Side-chain substitutions in a minibinder against a helix-turn-helix protein

The target is a helix-turn-helix domain containing protein from Phaeodactylibacter sp.

Target sequence: MRKAHVQLAIRDKTELKALISKGSLGTRAMKRAIALLELGQGKAYKEVAAKLGISSVTISAWADKYEEVGLALLKDKPRPGRPPIITGGQREKIVALAGSDPPEGHEKWSLRLLAEKAISLGYVDSISHQYINQILKESEIQLY

Starting binder sequence: SLEARLDRIYGARWRMIMRNLRALMKEDGGPEDDPDNRQFLKFADEFFGALMRELRDAALAAAQ

Modelled complex:
Amino acid sequence: MRKAHVQLAIRDKTELKALISKGSLGTRAMKRAIALLELGQGKAYKEVAAKLGISSVTISAWADKYEEVGLALLKDKPRPGRPPIITGGQREKIVALAGSDPPEGHEKWSLRLLAEKAISLGYVDSISHQYINQILKESEIQLY
Amino acid sequence: SLEARLDRIYGARWRMIMRNLRALMKEDGGPEDDPDNRQFLKFADEFFGALMRELRDAALAAAQ
């Protein structure tokens, strides 16, 4: 049971509300922002963690990080061993690939086929089909 | 009226936020019927509903 509440500075509270209201944050950053706002209202760590689908250890770490670095915690460092691998140029090559004809023996592109081909052509070292989907959506490309 | 216009603005923002959040969850491959995902979406809808109402009320008060 934790008795100390997160002390949100009024400036940080205002900035958090503005950031989440724009809808431009990824899911992870959004969960962190919501957690800080809820804890700043004095809500129990366990209850907030349950609502967000995270562990009590995780939400405590976020609260501790906020006290250490403030809102910079929303820009968490990449996980060890998983650096970002997609540059703007690599993204453009993937978009161009999706707009080209599929390989021989395939009737149309799939997200998995695009990921496999982007790797085999050397556009990227690795990529998930889920990230391919995100790239295509942000570029307003429909495979079907 | 000002009230009606603010209701439309903040209502549309609320819907946009939730639409984006659902889309991001779909793209990450997480099914919406997963219990943790369903709980989060329900909570987020309630949370952003309350937040939009708070911001709408503050904007109305500031205009008066």
């Amino acid at each position: 049971m934790r008795k100390a509440h997160v002390q949100l500075a009024i400036r940080d509270k205002t900035e958090l509300k503005a950031l989440i209201s724009k809808g431009s944050l990824g899911t992870r950053a959004m969960k962190r922002a919501i957690a800080l706002l809820e804890l700043g209202q004095g809500k129990a760590y366990k209850e907030v963690a349950a609502k967000l689908g995270i562990s009590s250890v995780t939400i405590s770490a976020w609260a501790d990080k906020y006290e250490e670095v403030g809102l910079a915690l929303l820009k968490d460092k990449p996980r060890p061993g998983r650096p970002p691998i997609i540059t703007g140029g690599q993204r453009e090559k993937i978009v161009a690939l999706a707009g080209s004809d599929p390989p021989e023996g395939h009737e149309k592109w799939s997200l998995r086929l695009l990921a496999e081909k982007a790797i085999s052509l050397g556009y990227v070292d690795s990529i998930s089909h889920q990230y391919i989907n995100q790239i295509l959506k942000e570029s307003e490309i429909q495979l079907y | 009226s000002l009230e009606a216009r603010l209701d439309r603005i903040y209502g549309a923002r609320w819907r946009m936020i939730m639409r984006n959040l659902r889309a991001l969850m779909k793209e990450d491959g997480g099914p919406e019927d997963d219990p943790d995902n369903r709980q989060f979406l329900k909570f987020a809808d309630e949370f952003f509903g309350a937040l939009m109402r708070e911001l709408r009320d503050a904007a109305l008060a500031a205009a008066q």

All structures and binding changes described here are computed predictions, not measurements.

1. Q39W puts a bulky indole on the binder's second helix, where glutamine only grazes target A50 and K51. Under Q39W, the interface is predicted to become weaker. The mutant has no reliable placement on the target, so we can only infer that tryptophan is too large or too nonpolar for this edge position. The starting sequence remains the working design, meaning the best so far and the basis for the next mutant.

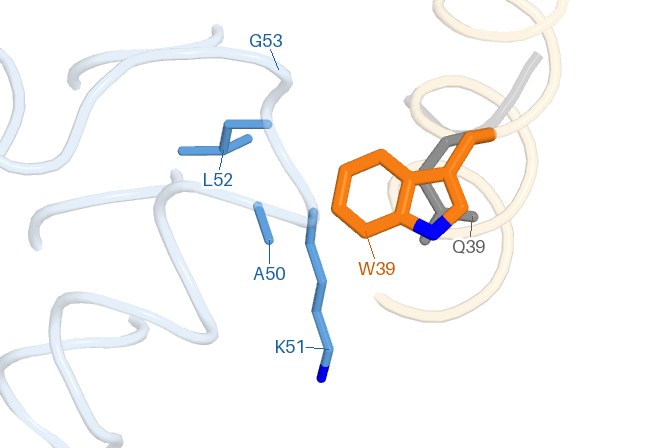
Q39W laid onto the earlier pose near target A50, K51, L52 and G53, with the old side chain gray, the new one orange and target residues blue. Only one of the repeated predictions is pictured each time, with dashes for its possible hydrogen bonds; the description keeps to bonds found in a majority of the models.

2. F40D replaces a second-helix phenylalanine that rests against target K31 and L52. What F40D is predicted to do to binding is weaken it greatly. No dependable pose emerges. Although aspartate could in principle pair with lysine, the site probably needs nonpolar surface against the leucine and the lysine's hydrocarbon stem. F40 stays.

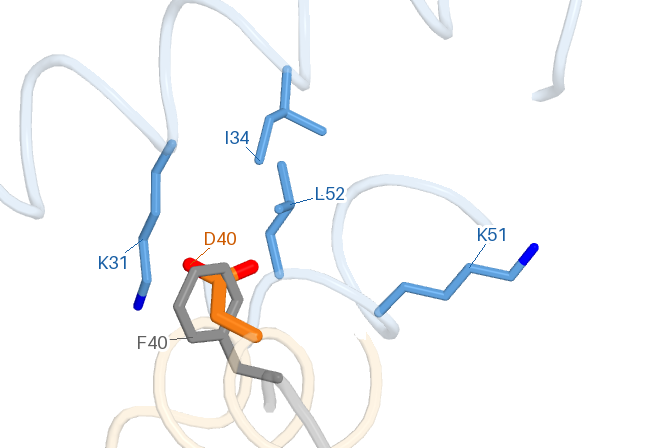
F40D overlaid on the earlier pose, with target K31, I34, K51 and L52.

3. F43H/L55F changes two second-helix residues: F43 lies against target I34, E38, K51 and L52, while L55 just reaches target S21. With both in place, predicted binding is stronger than for the working design. H43 hydrogen bonds to target E38 and retains contact with K51, and F55 leans on target K17. A polar ring may suit the charged surroundings, and phenylalanine may cover the lysine's stem, but their contributions cannot be separated. Both substitutions are carried forward.

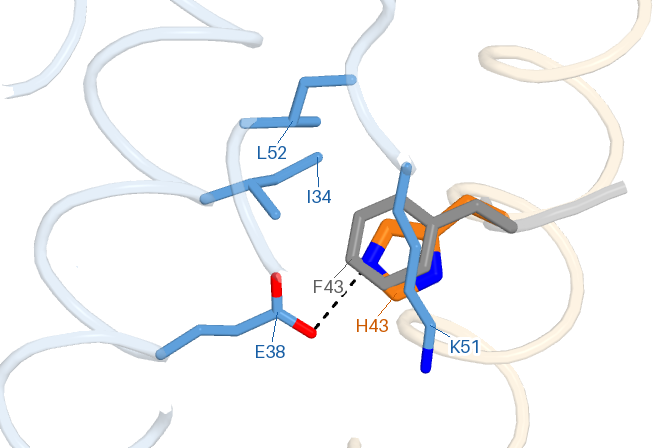
F43H among target I34, E38, K51 and L52.

4. F47M exchanges a ring for a flexible thioether chain in the second helix, where F47 contacts target I20, I34, L37 and E38. Under F47M, the modelled interface becomes much weaker. The binder's position is uncertain. Since methionine is also nonpolar, this patch seems to require the breadth or rigidity of the ring, and F47 is retained.

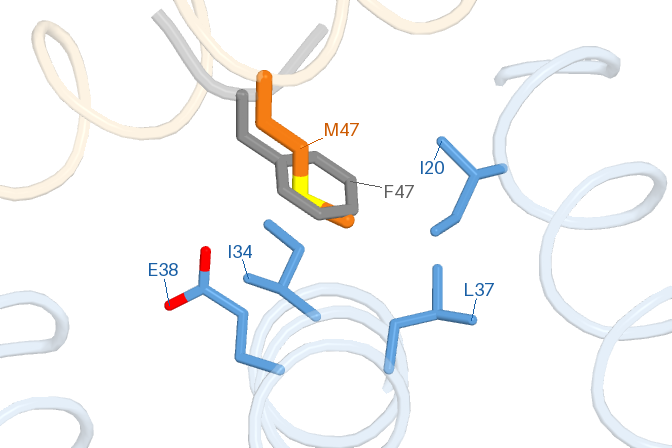
F47M beside target I20, I34, L37 and E38.

5. A44G/E54Q alters binder A44, which has no consistent target contact, and E54, which forms a salt bridge with target K17. The pair's expected effect on binding is to weaken it sharply, and it is dropped. No trustworthy complex results. Glutamine lacks the charge for a salt bridge, and glycine may loosen the second helix; either or both could be responsible.

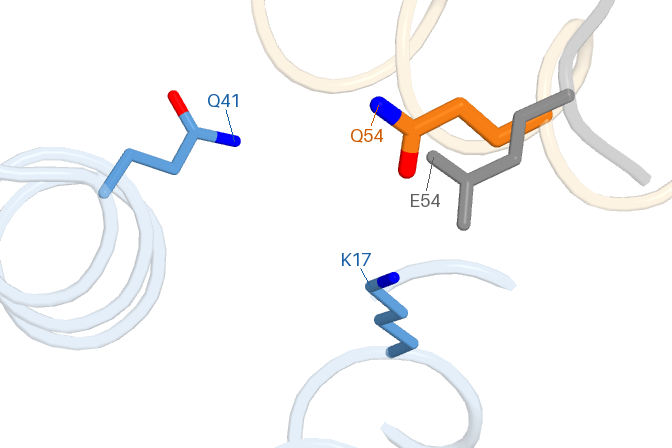
E54Q superimposed on the earlier pose, with target K17 and Q41.

6. I17Y/L21W enlarges two residues of the binder's first helix: I17, which touches target S21, and L21, which touches target M30. With these in place, computed binding is far weaker than for the working design. The mutant finds no convincing pose. Two large aromatics may crowd the space between helix and target, though one alone might do so. Neither is kept.

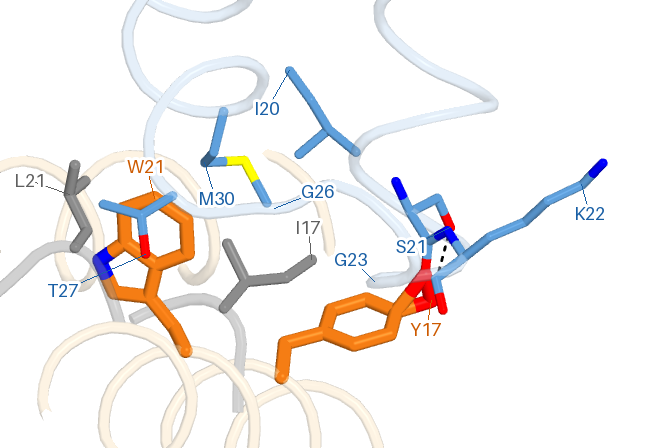
I17Y/L21W with target I20, S21, K22, G23, G26, T27 and M30.

7. I17S/F40Y shrinks the isoleucine next to target S21 and adds a hydroxyl to the ring against target K31 and L52. Under this pair, the interface is predicted to become much weaker. The new contacts cannot be assigned reliably. Serine gives up nonpolar surface, and tyrosine may bury a hydroxyl without a partner, but neither explanation is tested alone. The working design is unchanged.

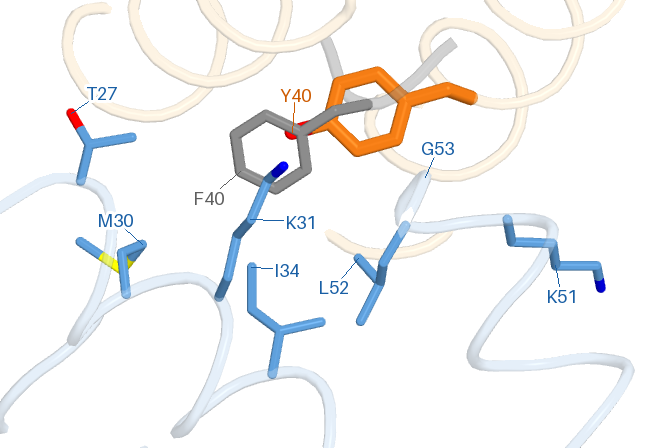
F40Y surrounded by target T27, M30, K31, I34, K51, L52 and G53.

8. N20I/F47T replaces first-helix N20, which brushes target G23, and F47, which covers the patch around target I34 and L37. What the pair does to predicted binding is weaken it severely, so it is set aside. No clear binding arrangement remains. Loss of the ring is a plausible cause, given the F47M result, although N20I may also contribute.

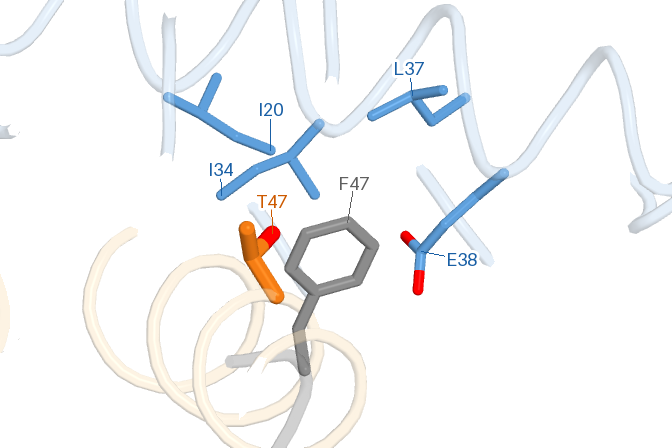
F47T placed on the earlier pose, facing target I20, I34, L37 and E38.

9. F48Y/M52G changes second-helix F48, in contact with target I20 and M30, and M52, which skims target S21. With both in place, binding is expected to be far weaker than for the working design. The pose is unresolved. A hydroxyl may be unwelcome beside nonpolar residues, while glycine removes a side chain and may destabilize the helix. Neither substitution goes forward.

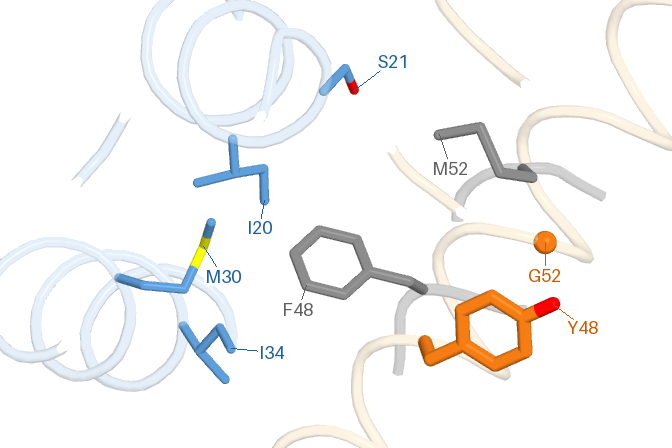
F48Y/M52G overlaid on the earlier pose, with target I20, S21, M30 and I34.

10. F48L puts a smaller aliphatic side chain in place of the ring against target I20 and M30. Under F48L, the interface is predicted to become much stronger. Leucine itself only grazes target I20, but contacts appear elsewhere: binder R13 with target S21, binder I17 with target G23, and binder F40 with target T27. Removing bulk probably lets both helices settle more closely, so a residue can help while touching less. F48L joins the working design.

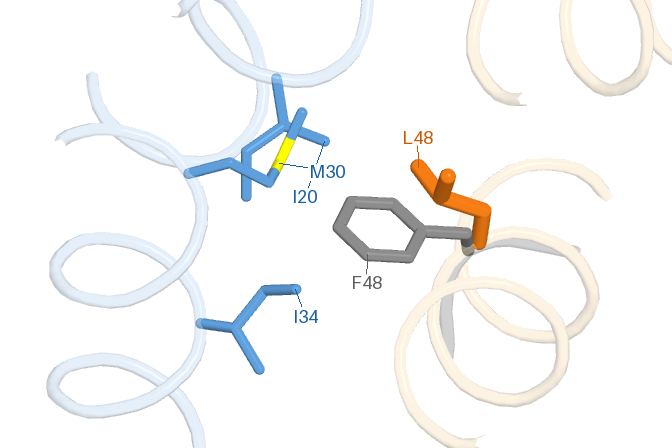
F48L near target I20, M30 and I34.

11. L51G removes the second-helix side chain that sits against target K17 and I20. Its predicted effect on binding is to weaken it greatly. The binder can no longer be placed with confidence. Glycine likely costs both nonpolar contact and helix stability, so L51 stays.

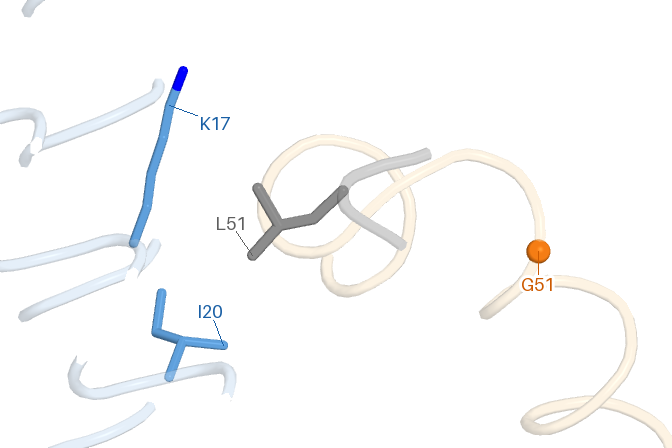
L51G laid onto the earlier pose beside target K17 and I20.

12. D36N neutralizes an aspartate near the start of the second helix, where it touches target G53. With D36N in place, modelled binding is about the same as for the working design. Asparagine preserves that contact, although binder R13 loses its contact with target S21. Similar shape appears to be enough in this pose, where the aspartate has no salt bridge. D36 is retained.

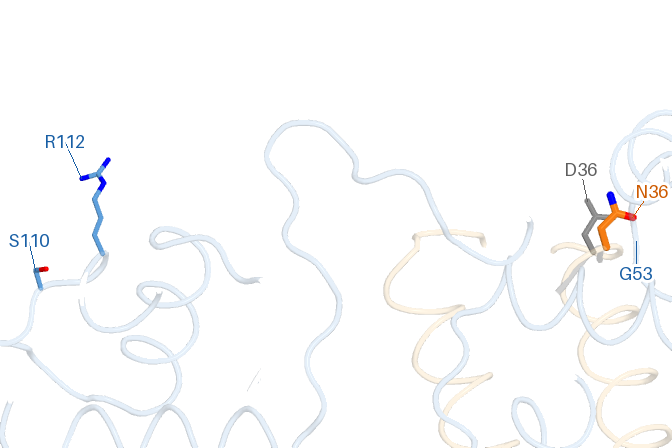
D36N with target G53, S110 and R112.

13. F40Q introduces a neutral amide where the binder's ring now contacts target T27, M30, K31 and L52. Under F40Q, the computed interface becomes far weaker. No reliable pose is found. Both glutamine and aspartate fare badly here, which suggests that losing the nonpolar ring matters regardless of charge. The working design keeps F40.

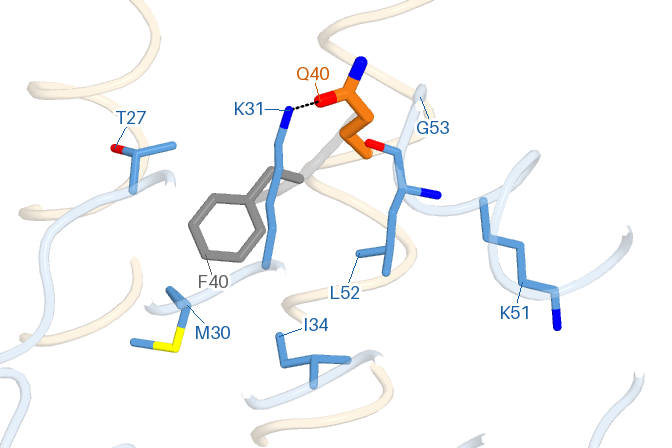
F40Q among target T27, M30, K31, I34, K51, L52 and G53.

14. G29I/G30N adds side chains to the loop between the binder's helices. Both glycines lightly touch target L111, and G30 also reaches target N133. What the pair is expected to do to binding is weaken it greatly. The placement becomes uncertain, and such faint contacts hardly explain the loss. The turn may need backbone angles that glycine adopts most easily. Both glycines stay.

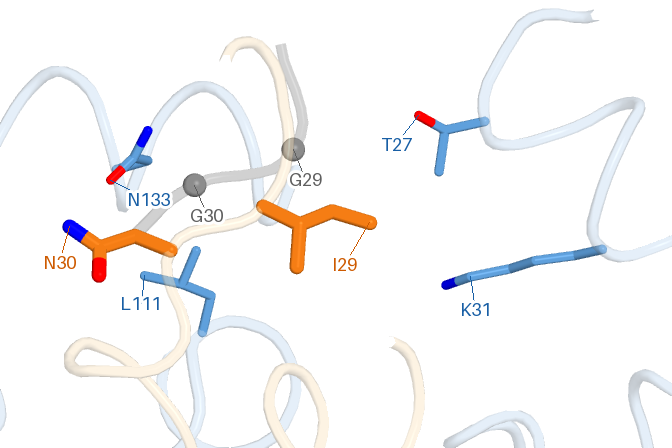
G29I/G30N superimposed on the earlier pose, with target T27, K31, L111 and N133.

15. L24S puts a small polar residue on the first helix, where leucine rests on target G26. With L24S in place, predicted binding is stronger than for the working design. Serine keeps that contact and hydrogen bonds to both the backbone and side chain of target T27. The backbones of binder L21 and M25 also bond to that threonine, and binder M16 meets target G23. Serine probably allows a closer approach while supplying a polar partner. L24S is carried forward.

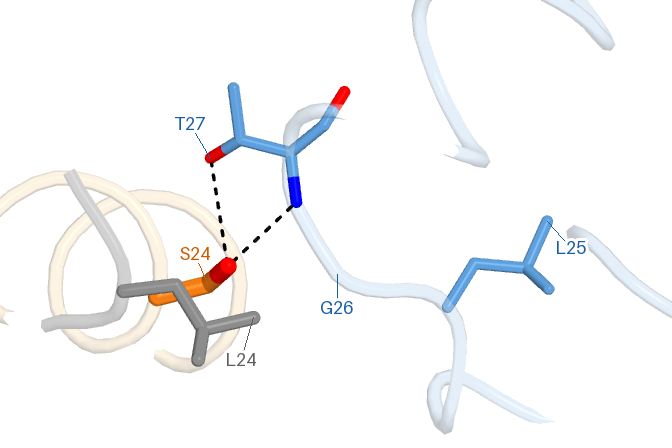
L24S next to target L25, G26 and T27.

16. D36N is now made in the design containing S24, where binder D36 touches target G53, hydrogen bonds to target S110 and forms a salt bridge with target R112. Under D36N, the interface is predicted to become weaker. Asparagine keeps only the glycine contact; binder P31 and D33 also lose target Y144, and binder D34 loses target S110. The charge now seems to anchor the neighboring loop, which would explain why the same substitution made little difference in mutant 12. D36 stays.

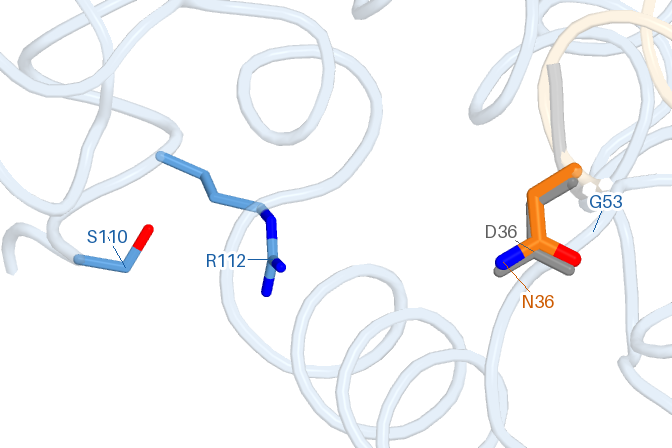
D36N in the S24-containing binder, with target G53, S110 and R112.

17. R13K exchanges one positive side chain for another on the first helix, where arginine has only a glancing contact with target S21. What R13K does to predicted binding is leave it about as it is. Lysine hydrogen bonds to the backbone of that serine, but a bond at the rim may gain little over bonding to water. The substitution is not adopted.

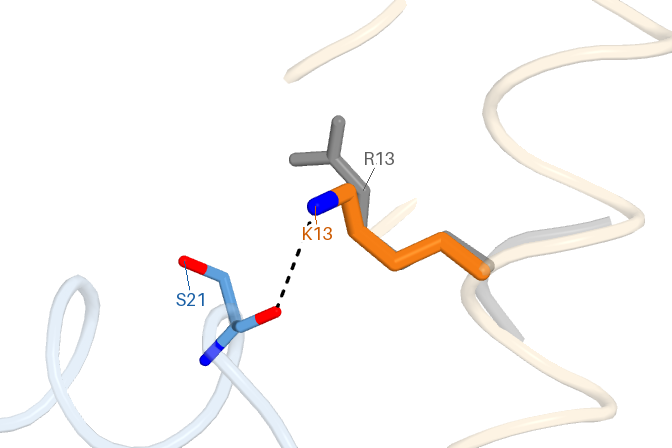
R13K beside target S21.

18. P35L/R38E alters the start of the second helix. P35 nestles against target K108, W109, S110 and Y144, while R38 lies near the like charge of target K108. With the pair in place, binding is predicted to be far weaker than for the working design. The pose shifts: L35 meets target G53 and I54, and binder E38 finds no steady partner on the target. Binder P31, D33 and D34 lose contacts in the target's S110 and Y144 region. Losing the proline's fit may outweigh any relief of repulsion, though the substitutions are not separated. Neither is kept.

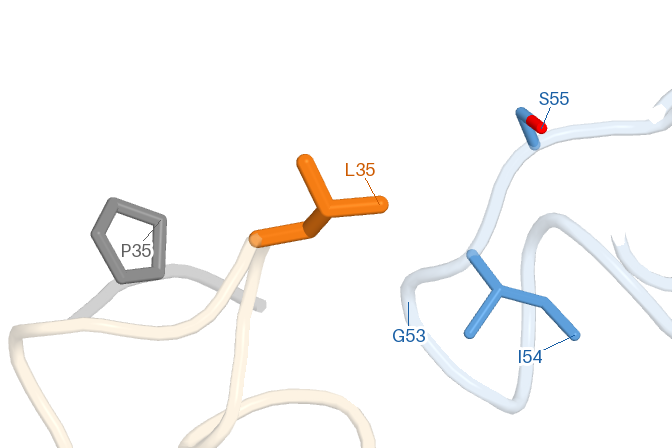
P35L with target G53, I54 and S55, the old binder laid onto the new pose.

The best design overall is mutant 15, which carries L24S/F43H/F48L/L55F. It has a confidently modelled interface and is predicted to bind far better than the starting sequence.

Final binder sequence: SLEARLDRIYGARWRMIMRNLRASMKEDGGPEDDPDNRQFLKHADEFLGALMREFRDAALAAAQ

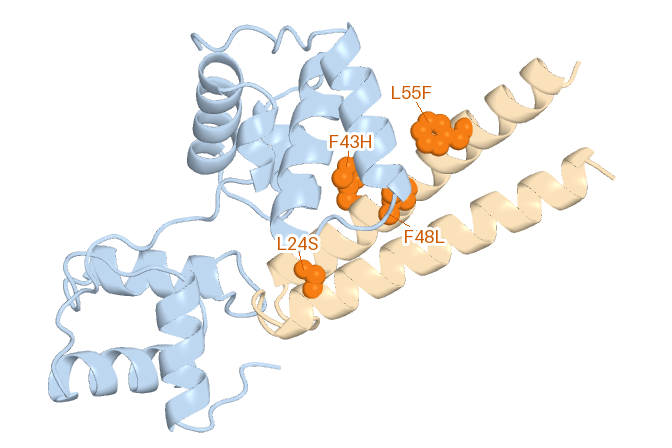
The whole final complex, with the target pale blue, the binder pale orange and side chains that differ from the start as orange spheres.

Against this target, the predictions favor a nonpolar core along the binder's second helix: phenylalanine at 40 against target T27, M30, K31 and L52, phenylalanine at 47 against target I34, L37 and E38, and leucine at 51 against target K17 and I20. Beside that core, they favor smaller side chains at two positions: leucine at 48, and serine at 24 to hydrogen bond with target T27.

Around the edges, they favor aspartate at binder position 36 once it can reach target S110 and R112. Binder H43, facing target E38, and F55, against target K17, are supported as a pair. Keeping binder I17, L21, G29, G30, P35 and E54 also looks prudent, although that evidence comes only from double substitutions.

The predictions argue against replacing the core rings with polar or flexible side chains, and against stripping the side chain from position 51. With less certainty about the individual substitutions, they also disfavor crowding the first helix with aromatics, putting glycine into the second helix, and disturbing the connecting loop or the proline that follows it.